The target is serine acetyltransferase from *Bacillus*, possibly just one domain of it.

Target sequence: MNIGQNHSEKDVPTIGDHVWVGPGAKLFGDIYIANHISIGANAVVNRSFHEEQIVIAGVPAQGKRKKSPFFMKAPDKKE

Starting antibody Fv, VH and VL: VH: DVQLQESGPSLVKPSQTLSLTCSVTGDSINSRSWSWIRKFPGNRLEYMGFVDRNGKQYYNPSLKSRISITRDTSKNQYYLDLNSVTTEDTATYYCANRGLTYWGQGTLVTVSA VL: DIVLTQSPATLSVTPGNSVSLSCRASQSEGIEVHWYQQKSHESPRLLIKYNSELESGIPSRFSGSGSGTDFTLSINSVETEDFGMYFCQQVHKRFYTFGGGTKLEIK

Residues are numbered straight along each chain as shown. Nothing here is measured: the structures are computed models, and every effect I report rests on how a structure prediction model scores the interface.

## VH Phe50 and Tyr59

We begin in CDR-H2 of the heavy chain, with two mutations made together: VH Phe50 to Val and VH Tyr59 to His. The starting antibody has no reliable modelled pose on the target, so I can't tell you what either old residue touches. Both changes replace a large aromatic side chain with a smaller one.

Evaluated together, Phe50 to Val and Tyr59 to His give a binder predicted to bind more weakly than the template, which is still the starting antibody. The new pose is no more reliable than the old one, so the contacts can't explain the drop. The template stays as it is.

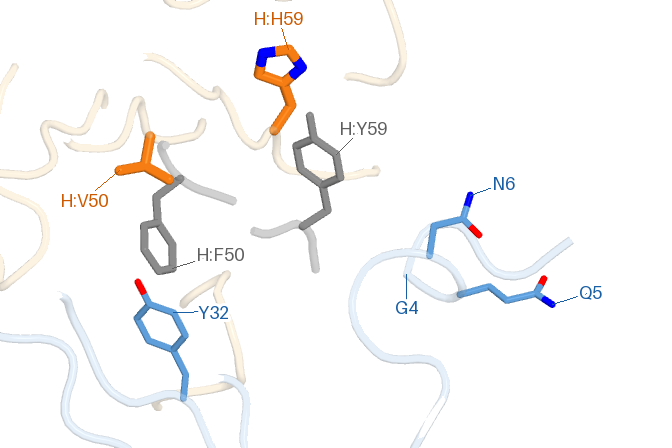
Close-up of VH Phe50 to Val and Tyr59 to His, old side chains gray and new ones orange, with target residues Gly4, Gln5, Asn6 and Tyr32 in blue. The close-ups each come from a single predicted structure, whose polar contacts are dashed; a bond that most other predictions lack is treated as absent in the text.

## VH Tyr58 and Gly99

Next come VH Tyr58 to Arg, in CDR-H2, and VH Gly99 to Tyr, in CDR-H3. One swaps an aromatic ring for a positive charge; the other puts a ring where there was no side chain at all. Again, the template offers no trustworthy contacts for either position.

Binding-wise, this double variant is predicted to be impaired. It has no dependable pose either, so I leave the reason open. We keep the starting antibody.

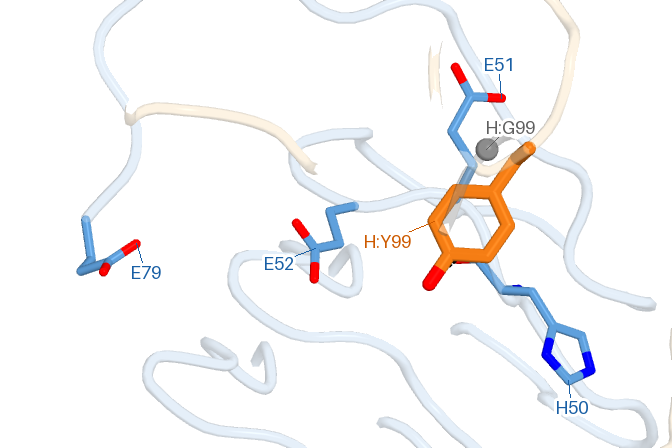
Close-up of VH Gly99 to Tyr, with target residues His50, Glu51, Glu52 and Glu79.

## VH Arg53 and VL Glu32

Now one mutation in each chain: VH Arg53 to Ser, in CDR-H2, and VL Glu32 to Asp, in CDR-L1. The first trades a long, charged side chain for a short polar one. The second keeps the negative charge and shortens the side chain. What the old residues do at the interface is still unknown.

This variant's affinity for the target is estimated to be higher than the template's, so it becomes the new template. It also brings the first pose we can read. VH Ser53 hydrogen-bonds to target Asn35 and Glu52, while VL Asp32 makes only slight contact with target Arg47. A small polar residue plausibly suits the polar pair at 35 and 52, but the two mutations arrive together and share the credit.

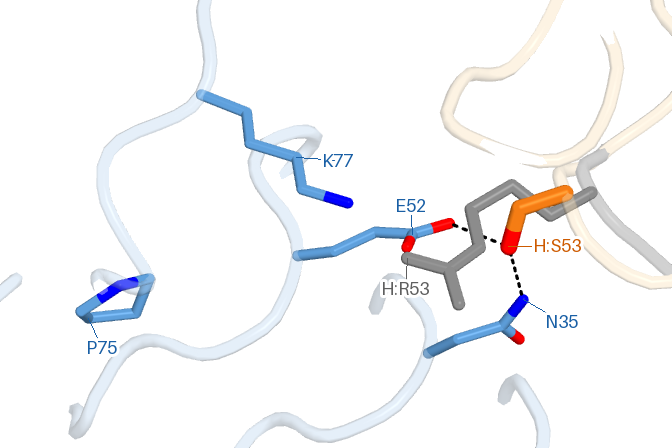
Close-up of VH Arg53 to Ser, with target residues Asn35, Glu52, Pro75 and Lys77.

## VH Asp52 and VL Arg94

With a pose in hand, we can look before we cut. VH Asp52 hydrogen-bonds to target Asn35, but sits near target Asp17, which has the same charge. VL Arg94, in CDR-L3, is far busier. It forms a salt bridge with target Asp30, hydrogen-bonds to Thr14, and packs against Thr14 and Tyr32. Its backbone pairs with the backbone of Asp30 and also hydrogen-bonds to Ser48. The mutations are VH Asp52 to Leu and VL Arg94 to Tyr.

The pair is worth a look, because it is predicted to impair binding badly. The reliable pose disappears, so there are no new contacts to compare. Tyrosine can't supply arginine's positive charge opposite Asp30, which may be part of the trouble, though the leucine could share the blame. The template stays.

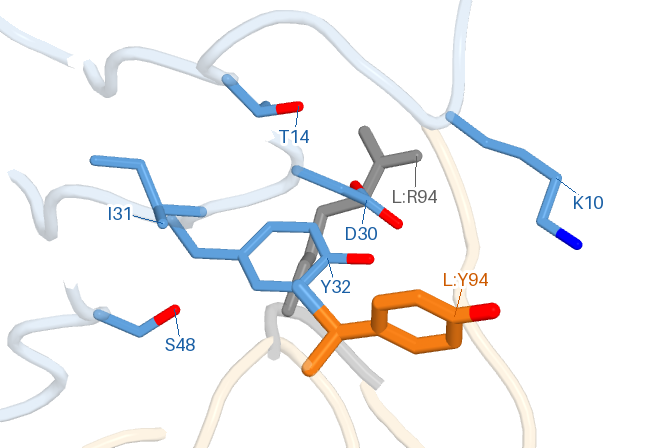
Close-up of VL Arg94 to Tyr, with target residues Lys10, Thr14, Asp30, Ile31, Tyr32 and Ser48.

## VH Ser33 and VL Arg94

Same arginine, different replacement: VL Arg94 to Ile, alongside VH Ser33 to Tyr in CDR-H1. Arg94 has the contacts we just walked through. Ser33 does little, grazing target Glu52.

The verdict on this variant is neutral: its computed binding is about the same as the template's. VH Tyr33 now hydrogen-bonds to target Tyr32, Asn35 and Glu52, and packs on Tyr32 and Glu52. VL Ile94 loses the salt bridge but still packs on Thr14 and Tyr32 and keeps the backbone pairing with Asp30. Neighboring VL Lys93 picks up a salt bridge to Asp30, while its backbone bond to Ser48 and VH Asp52's bond to Asn35 are lost. Perhaps the gains offset the losses. The template keeps Ser33 and Arg94.

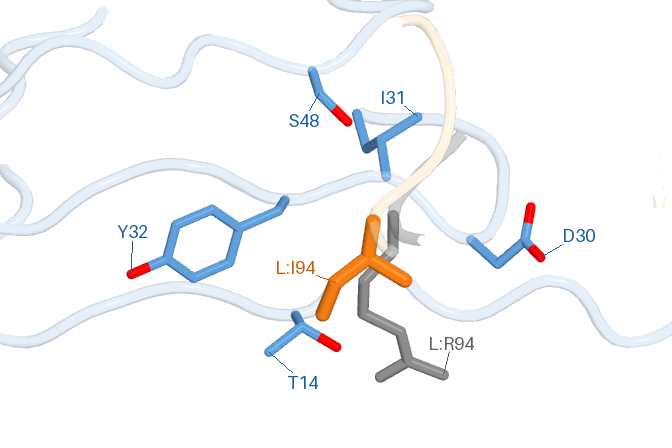
Close-up of VL Arg94 to Ile, with target residues Thr14, Asp30, Ile31, Tyr32 and Ser48.

## VH Asp52 and VL Val91

Back to VH Asp52, the residue near target Asp17 that bonds to Asn35. This time it becomes Asn, which keeps the size and drops the charge. With it comes VL Val91 to Pro, in CDR-L3, where the valine's backbone hydrogen-bonds to target His50.

Evaluated as a pair, these mutations give a binder predicted to bind more strongly than the template, and we carry both forward. The pose shifts. VH Asn52 now hydrogen-bonds to target Tyr32, and VL Pro91 only grazes Ser48. VH Arg98 packs on Tyr32 but gives up its bond to His50; VL Arg94 packs on Asp30 rather than Thr14; VL Tyr96 no longer packs on His50. Removing a negative charge near Asp17 is a likely help, but the proline's share is unknown.

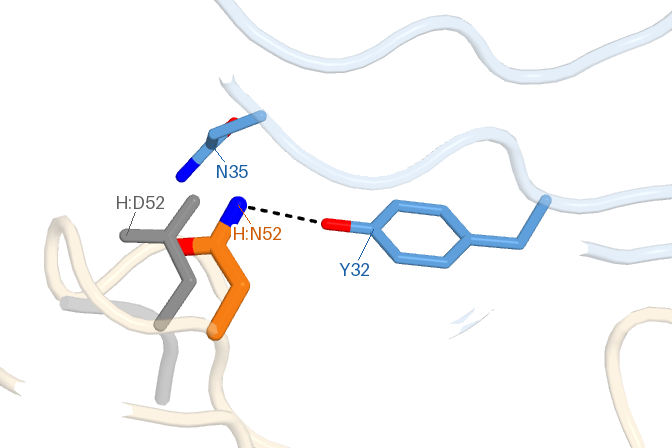
Close-up of VH Asp52 to Asn, with target residues Tyr32 and Asn35.

## VL Gly30 and Arg94

Two light-chain mutations: Gly30 to Phe in CDR-L1, and Arg94 to Asn in CDR-L3. Gly30 has only slight contact with target Asn46. In the current pose, Arg94 holds its salt bridge and backbone pairing with Asp30, hydrogen-bonds to Thr14, and packs on Asp30, Ile31 and Tyr32.

Binding-wise, this variant is predicted to be severely impaired, and no reliable pose remains. Asparagine is polar but uncharged, so it can't replace the salt bridge; the bulky phenylalanine may also hurt. The template is unchanged.

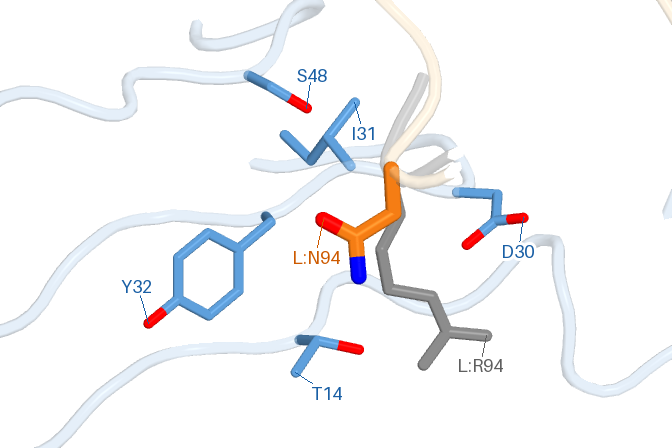
Close-up of VL Arg94 to Asn, laid onto the earlier design's pose, with target residues Thr14, Asp30, Ile31, Tyr32 and Ser48.

## VL Tyr50 and Arg94

VL Tyr50, in CDR-L2, packs against target Arg47. Here it becomes Glu, and VL Arg94, with the same contacts as before, becomes Tyr. On paper, a glutamate near an arginine sounds attractive.

The variant's affinity for the target is estimated to be far lower than the template's. The pose is no longer dependable, so we can't see whether Glu50 ever meets Arg47. Loss of the positive charge facing Asp30 is again a plausible factor, but the two changes can't be separated. We keep Tyr50 and Arg94.

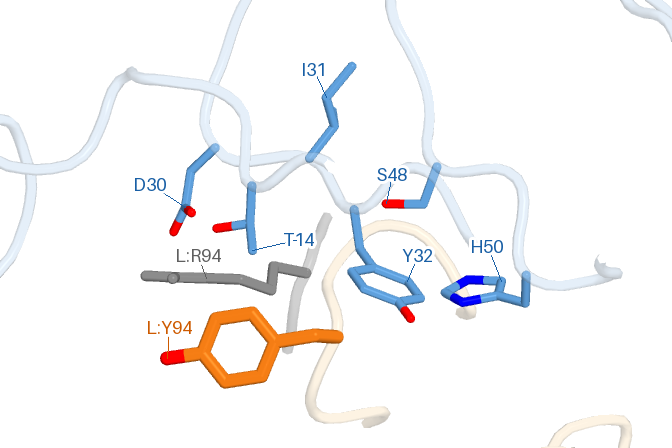
Close-up of VL Arg94 to Tyr, with target residues Thr14, Asp30, Ile31, Tyr32, Ser48 and His50.

## VH Asn54 and VL Arg94

VH Asn54, in CDR-H2, hydrogen-bonds to target Asp17. In this design it becomes Ala, while VL Arg94, still anchored at Asp30 and Thr14, becomes Gln.

This one is worth a look, because it is predicted to impair binding by a wide margin. No trustworthy pose survives. Alanine's side chain can't hydrogen-bond to Asp17, and glutamine carries no charge for Asp30, so either loss could contribute. The template stands.

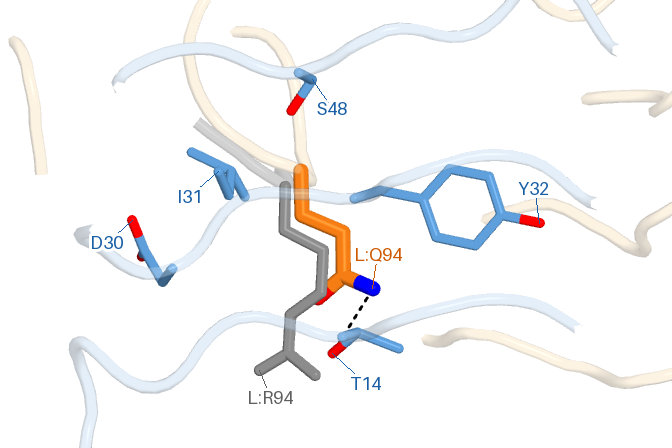
Close-up of VL Arg94 to Gln, with target residues Thr14, Asp30, Ile31, Tyr32 and Ser48.

## VH Asn54 and VL His92

VH Asn54 again, now to Leu, and with it VL His92 to Tyr in CDR-L3. Asn54 has its bond to Asp17. His92 packs on target Arg47, and its backbone hydrogen-bonds with Ser48, including a pairing with that residue's own backbone.

The verdict is strongly destabilizing for binding, as the model computes it. The pose becomes unreliable. A greasy leucine can't satisfy the charged Asp17, which is a reasonable suspect, but the tyrosine isn't cleared. Neither mutation is kept.

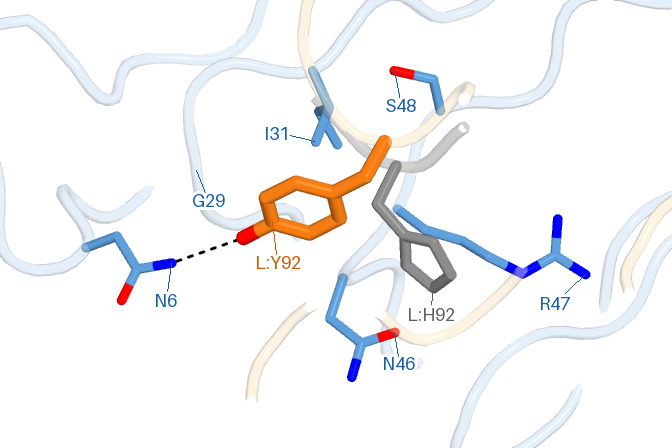
Close-up of VL His92 to Tyr, with target residues Asn6, Gly29, Ile31, Asn46, Arg47 and Ser48.

## VH Gly99 and VL Arg94

What if position 94 keeps its charge? VL Arg94 becomes Lys, and VH Gly99, which only skims target His50, becomes Tyr.

Evaluated together, these give a binder predicted to bind far more weakly than the template. Yet the contacts look healthy. Lys94 reproduces every listed interaction of the arginine, salt bridge included, and Tyr99 packs on His50. The one listed loss is VH Arg98's packing on Tyr32. That hardly explains so large a drop, so I leave the cause open. The template keeps Gly99 and Arg94.

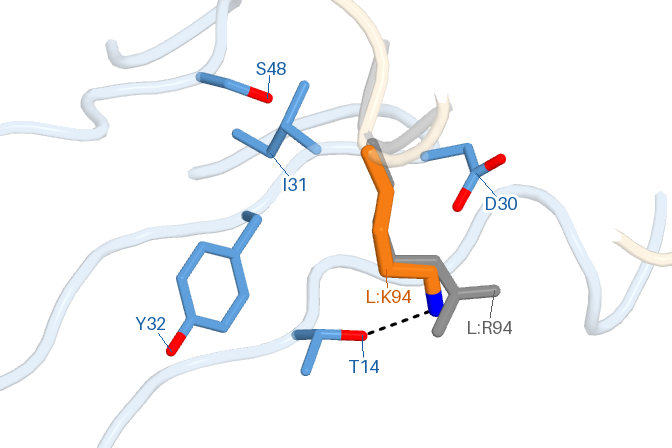
Close-up of VL Arg94 to Lys, with target residues Thr14, Asp30, Ile31, Tyr32 and Ser48.

## VH Arg32 and Lys56

Two heavy-chain mutations: Arg32 to Asp in CDR-H1, and Lys56 to Arg in CDR-H2. Arg32 has no steady contact with the target. Lys56 forms a salt bridge with target Asp17.

Binding-wise, the variant is predicted to be improved, and it becomes the template. Arg56 retains the salt bridge, Asp32 still has no steady contact, and Arg98 stops packing on Tyr32. Nothing in those contacts accounts for the gain. What we can say is that either positive residue at 56 suits Asp17.

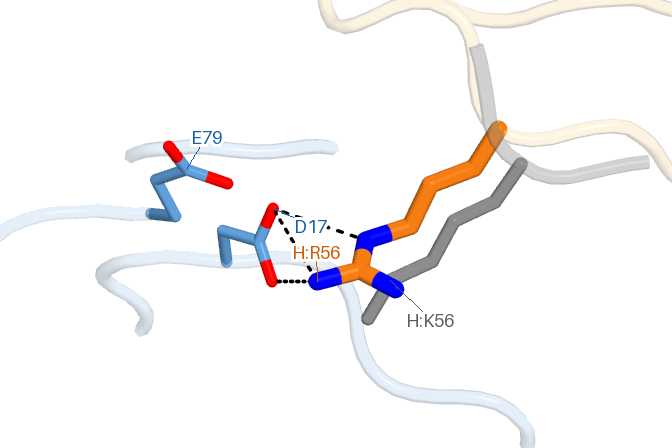
Close-up of VH Lys56 to Arg, with target residues Asp17 and Glu79.

## VL Glu29 and Lys93

Over to the light chain, with Glu29 to Ile in CDR-L1 and Lys93 to Thr in CDR-L3. Glu29 has no steady target contact; Lys93 packs on Asp30.

The variant's affinity is estimated to be close to the template's. Thr93 lightly touches Asp30, Ser48 and His50, and Ile29 remains uninvolved. Around them, VH Arg98 and the backbone of VL Pro91 gain hydrogen bonds to His50, while VL Tyr50 loses both its packing on and its hydrogen bond to Arg47. VL Arg94 packs on Thr14 instead of Ile31. Gains and losses seem roughly to balance, and the template stays.

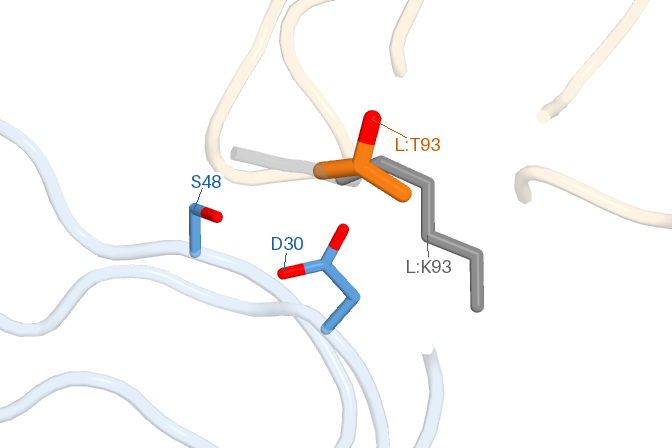
Close-up of VL Lys93 to Thr, with target residues Asp30 and Ser48.

## VH Phe50 and Asn54

Now we can see what VH Phe50 does: it packs on target Tyr32. It becomes Tyr, and VH Asn54, bonded to Asp17, becomes Ser.

This pair is worth a look, because it is predicted to impair binding heavily. The pose shifts, Tyr50 loses steady contact, and Ser54 only brushes Asp17 and Asn35. VH Asp32, Ser33 and Ser53 gain hydrogen bonds to Glu52, but VH Asn52 loses its bond to Tyr32, and VH Tyr58 its packing on Thr14 and Tyr32. The added hydroxyl at 50 may suit that packing spot poorly, though serine is also a candidate. Neither is kept.

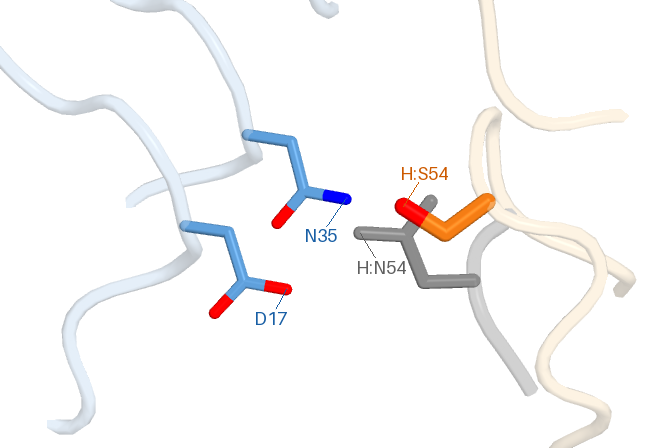
Close-up of VH Asn54 to Ser, with target residues Asp17 and Asn35.

## VH Phe50 and VL Arg94

Phe50 once more, this time to Trp, with VL Arg94 to Gly. The phenylalanine packs on Tyr32; the arginine has its usual set of contacts around Asp30.

The verdict on this variant is strongly destabilizing, again as a prediction. There is no reliable pose to inspect. Glycine removes the whole side chain that reaches Asp30 and Thr14, a likely contributor, while tryptophan's effect stays hidden behind it. The template holds.

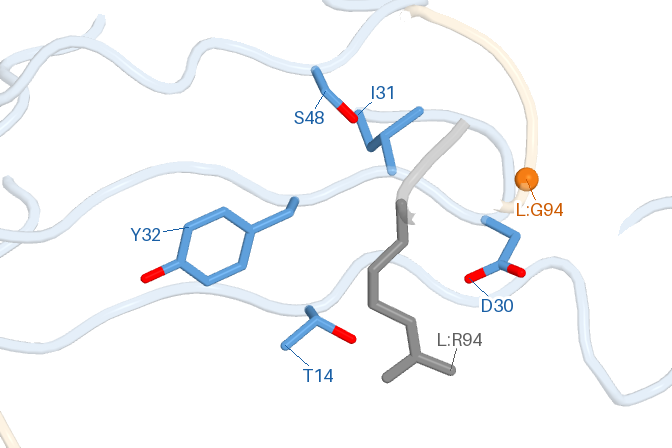
Close-up of VL Arg94 to Gly, laid onto the earlier design's pose, with target residues Thr14, Asp30, Ile31, Tyr32 and Ser48.

## VH Arg56 and Arg98

Two heavy-chain arginines change: Arg56 to Gly, and Arg98, in CDR-H3, to Glu. Arg56 makes the salt bridge to Asp17; Arg98 packs on His50.

Evaluated side by side with the template, this binder is predicted to bind far more weakly. Gly56 has no steady contact, so the salt bridge is gone, a plausible reason for much of the loss. Glu98 still packs on His50. The pose shifts: VL Asp32 gains a salt bridge to Arg47, and VL Arg94's backbone gains bonds to Ser48 and His50, but VL Tyr50 lets go of Arg47. Both arginines stay.

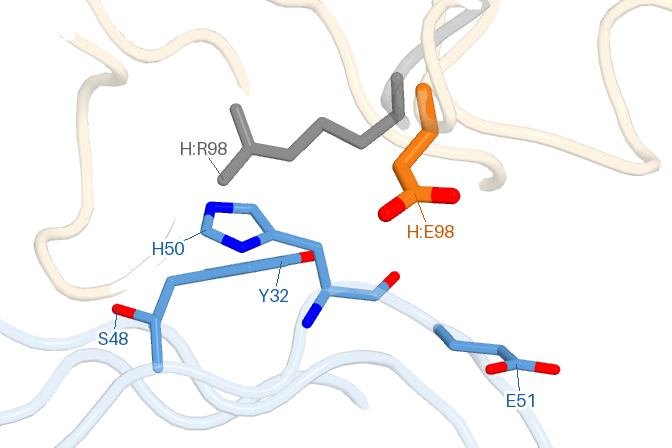
Close-up of VH Arg98 to Glu, with target residues Tyr32, Ser48, His50 and Glu51.

## VH Asn54 and VL His92

Both positions are familiar. VH Asn54, bonded to Asp17, becomes Ser again, and VL His92, packed on Arg47 and backbone-bonded to Ser48, becomes Phe.

Binding-wise, the variant is predicted to be improved, and both mutations go into the template. Ser54 hydrogen-bonds to Asp17 and also Asn35. Phe92 packs on Asn46 as well as Arg47 and keeps the backbone bonds to Ser48. VL Asp32 gains a salt bridge to Arg47, VL Arg94's backbone a bond to Ser48, and VL Tyr50 loses its hydrogen bond to Arg47. The broader contacts at both sites fit the gain, without dividing it between them. Serine at 54 is evidently compatible with a strong prediction when Phe50 is intact.

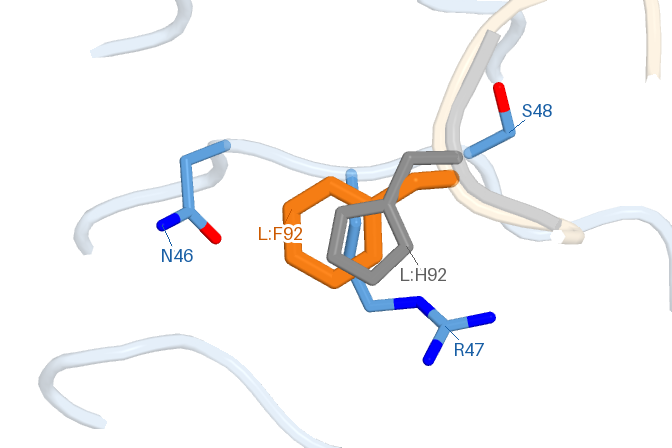
Close-up of VL His92 to Phe, with target residues Asn46, Arg47 and Ser48.

## VL Phe92 and Arg94

The new Phe92 becomes Leu, and Arg94 becomes Gln. Phe92 packs on Asn46 and Arg47; Arg94 has its salt bridge to Asp30, its bond to Thr14, its packing on Asp30, Ile31 and Tyr32, and its backbone bonds to Asp30 and Ser48.

The variant's affinity is estimated to be far lower than the template's. Leu92 keeps the backbone bonds but packs only on Arg47. Gln94 keeps the backbone pairing with Asp30 and packing on Tyr32, and little else. The pose shifts, and VL Lys93 packs on Asp30 and forms a salt bridge with it. That evidently doesn't compensate in the prediction; losing Arg94's charge is a likely part of the reason.

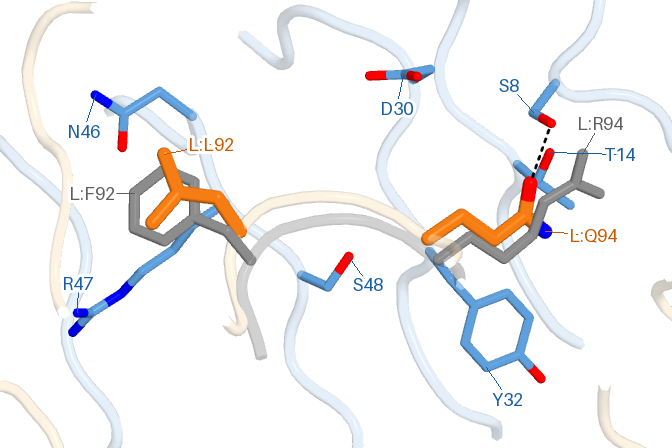
Close-up of VL Arg94 to Gln and Phe92 to Leu, with target residues Ser8, Thr14, Asp30, Tyr32, Asn46, Arg47 and Ser48.

## The best design, and what this target wants

The overall best is therefore the template carrying VH Ser54 and VL Phe92, predicted to be far better than the starting antibody.

Best design, VH and VL: VH: DVQLQESGPSLVKPSQTLSLTCSVTGDSINSDSWSWIRKFPGNRLEYMGFVNSSGRQYYNPSLKSRISITRDTSKNQYYLDLNSVTTEDTATYYCANRGLTYWGQGTLVTVSA VL: DIVLTQSPATLSVTPGNSVSLSCRASQSEGIDVHWYQQKSHESPRLLIKYNSELESGIPSRFSGSGSGTDFTLSINSVETEDFGMYFCQQPFKRFYTFGGGTKLEIK

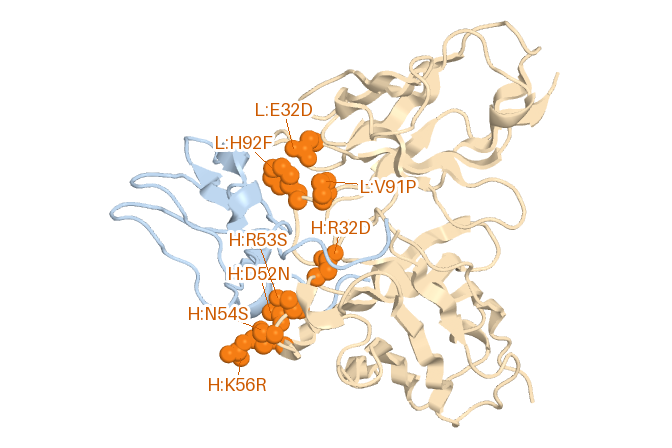
The whole final complex, target pale blue and binder pale orange, with the side chains that differ from the start shown as orange spheres.

What do the predictions favor? At VL 94, an arginine facing target Asp30, Thr14 and Tyr32. Tyr, Asn, Gln, Gly and even Lys all appear in much weaker designs, always with a partner mutation. Only Ile holds level, alongside VH Tyr33. So keep the arginine, and don't assume that charge alone is enough.

On the heavy chain, target Asp17 favors a positive residue at 56, Lys or Arg, and a small polar one at 54, Asn or Ser. Avoid Gly at 56 and Ala or Leu at 54, with the caution that each was tested in a pair. At 52, neutral Asn looks better than Asp near that same Asp17, and Leu looks poor. Ser53 serves Asn35 and Glu52.

Target Tyr32 favors aromatic packing from VH Phe50 and Tyr58. Val, Tyr and Trp at 50 all sit in weaker designs, so an aromatic ring by itself isn't sufficient. Tyr at VH 99 falls short twice, both times with company, so glycine is the safer choice.

Around target Arg47, the favored light-chain set is Asp32, Tyr50 and Phe92. His at 92 is workable; Tyr and Leu there, and Glu at 50, appear only in much weaker pairs. VL 93 looks more forgiving, since Thr there, paired with Ile29, leaves the prediction about level.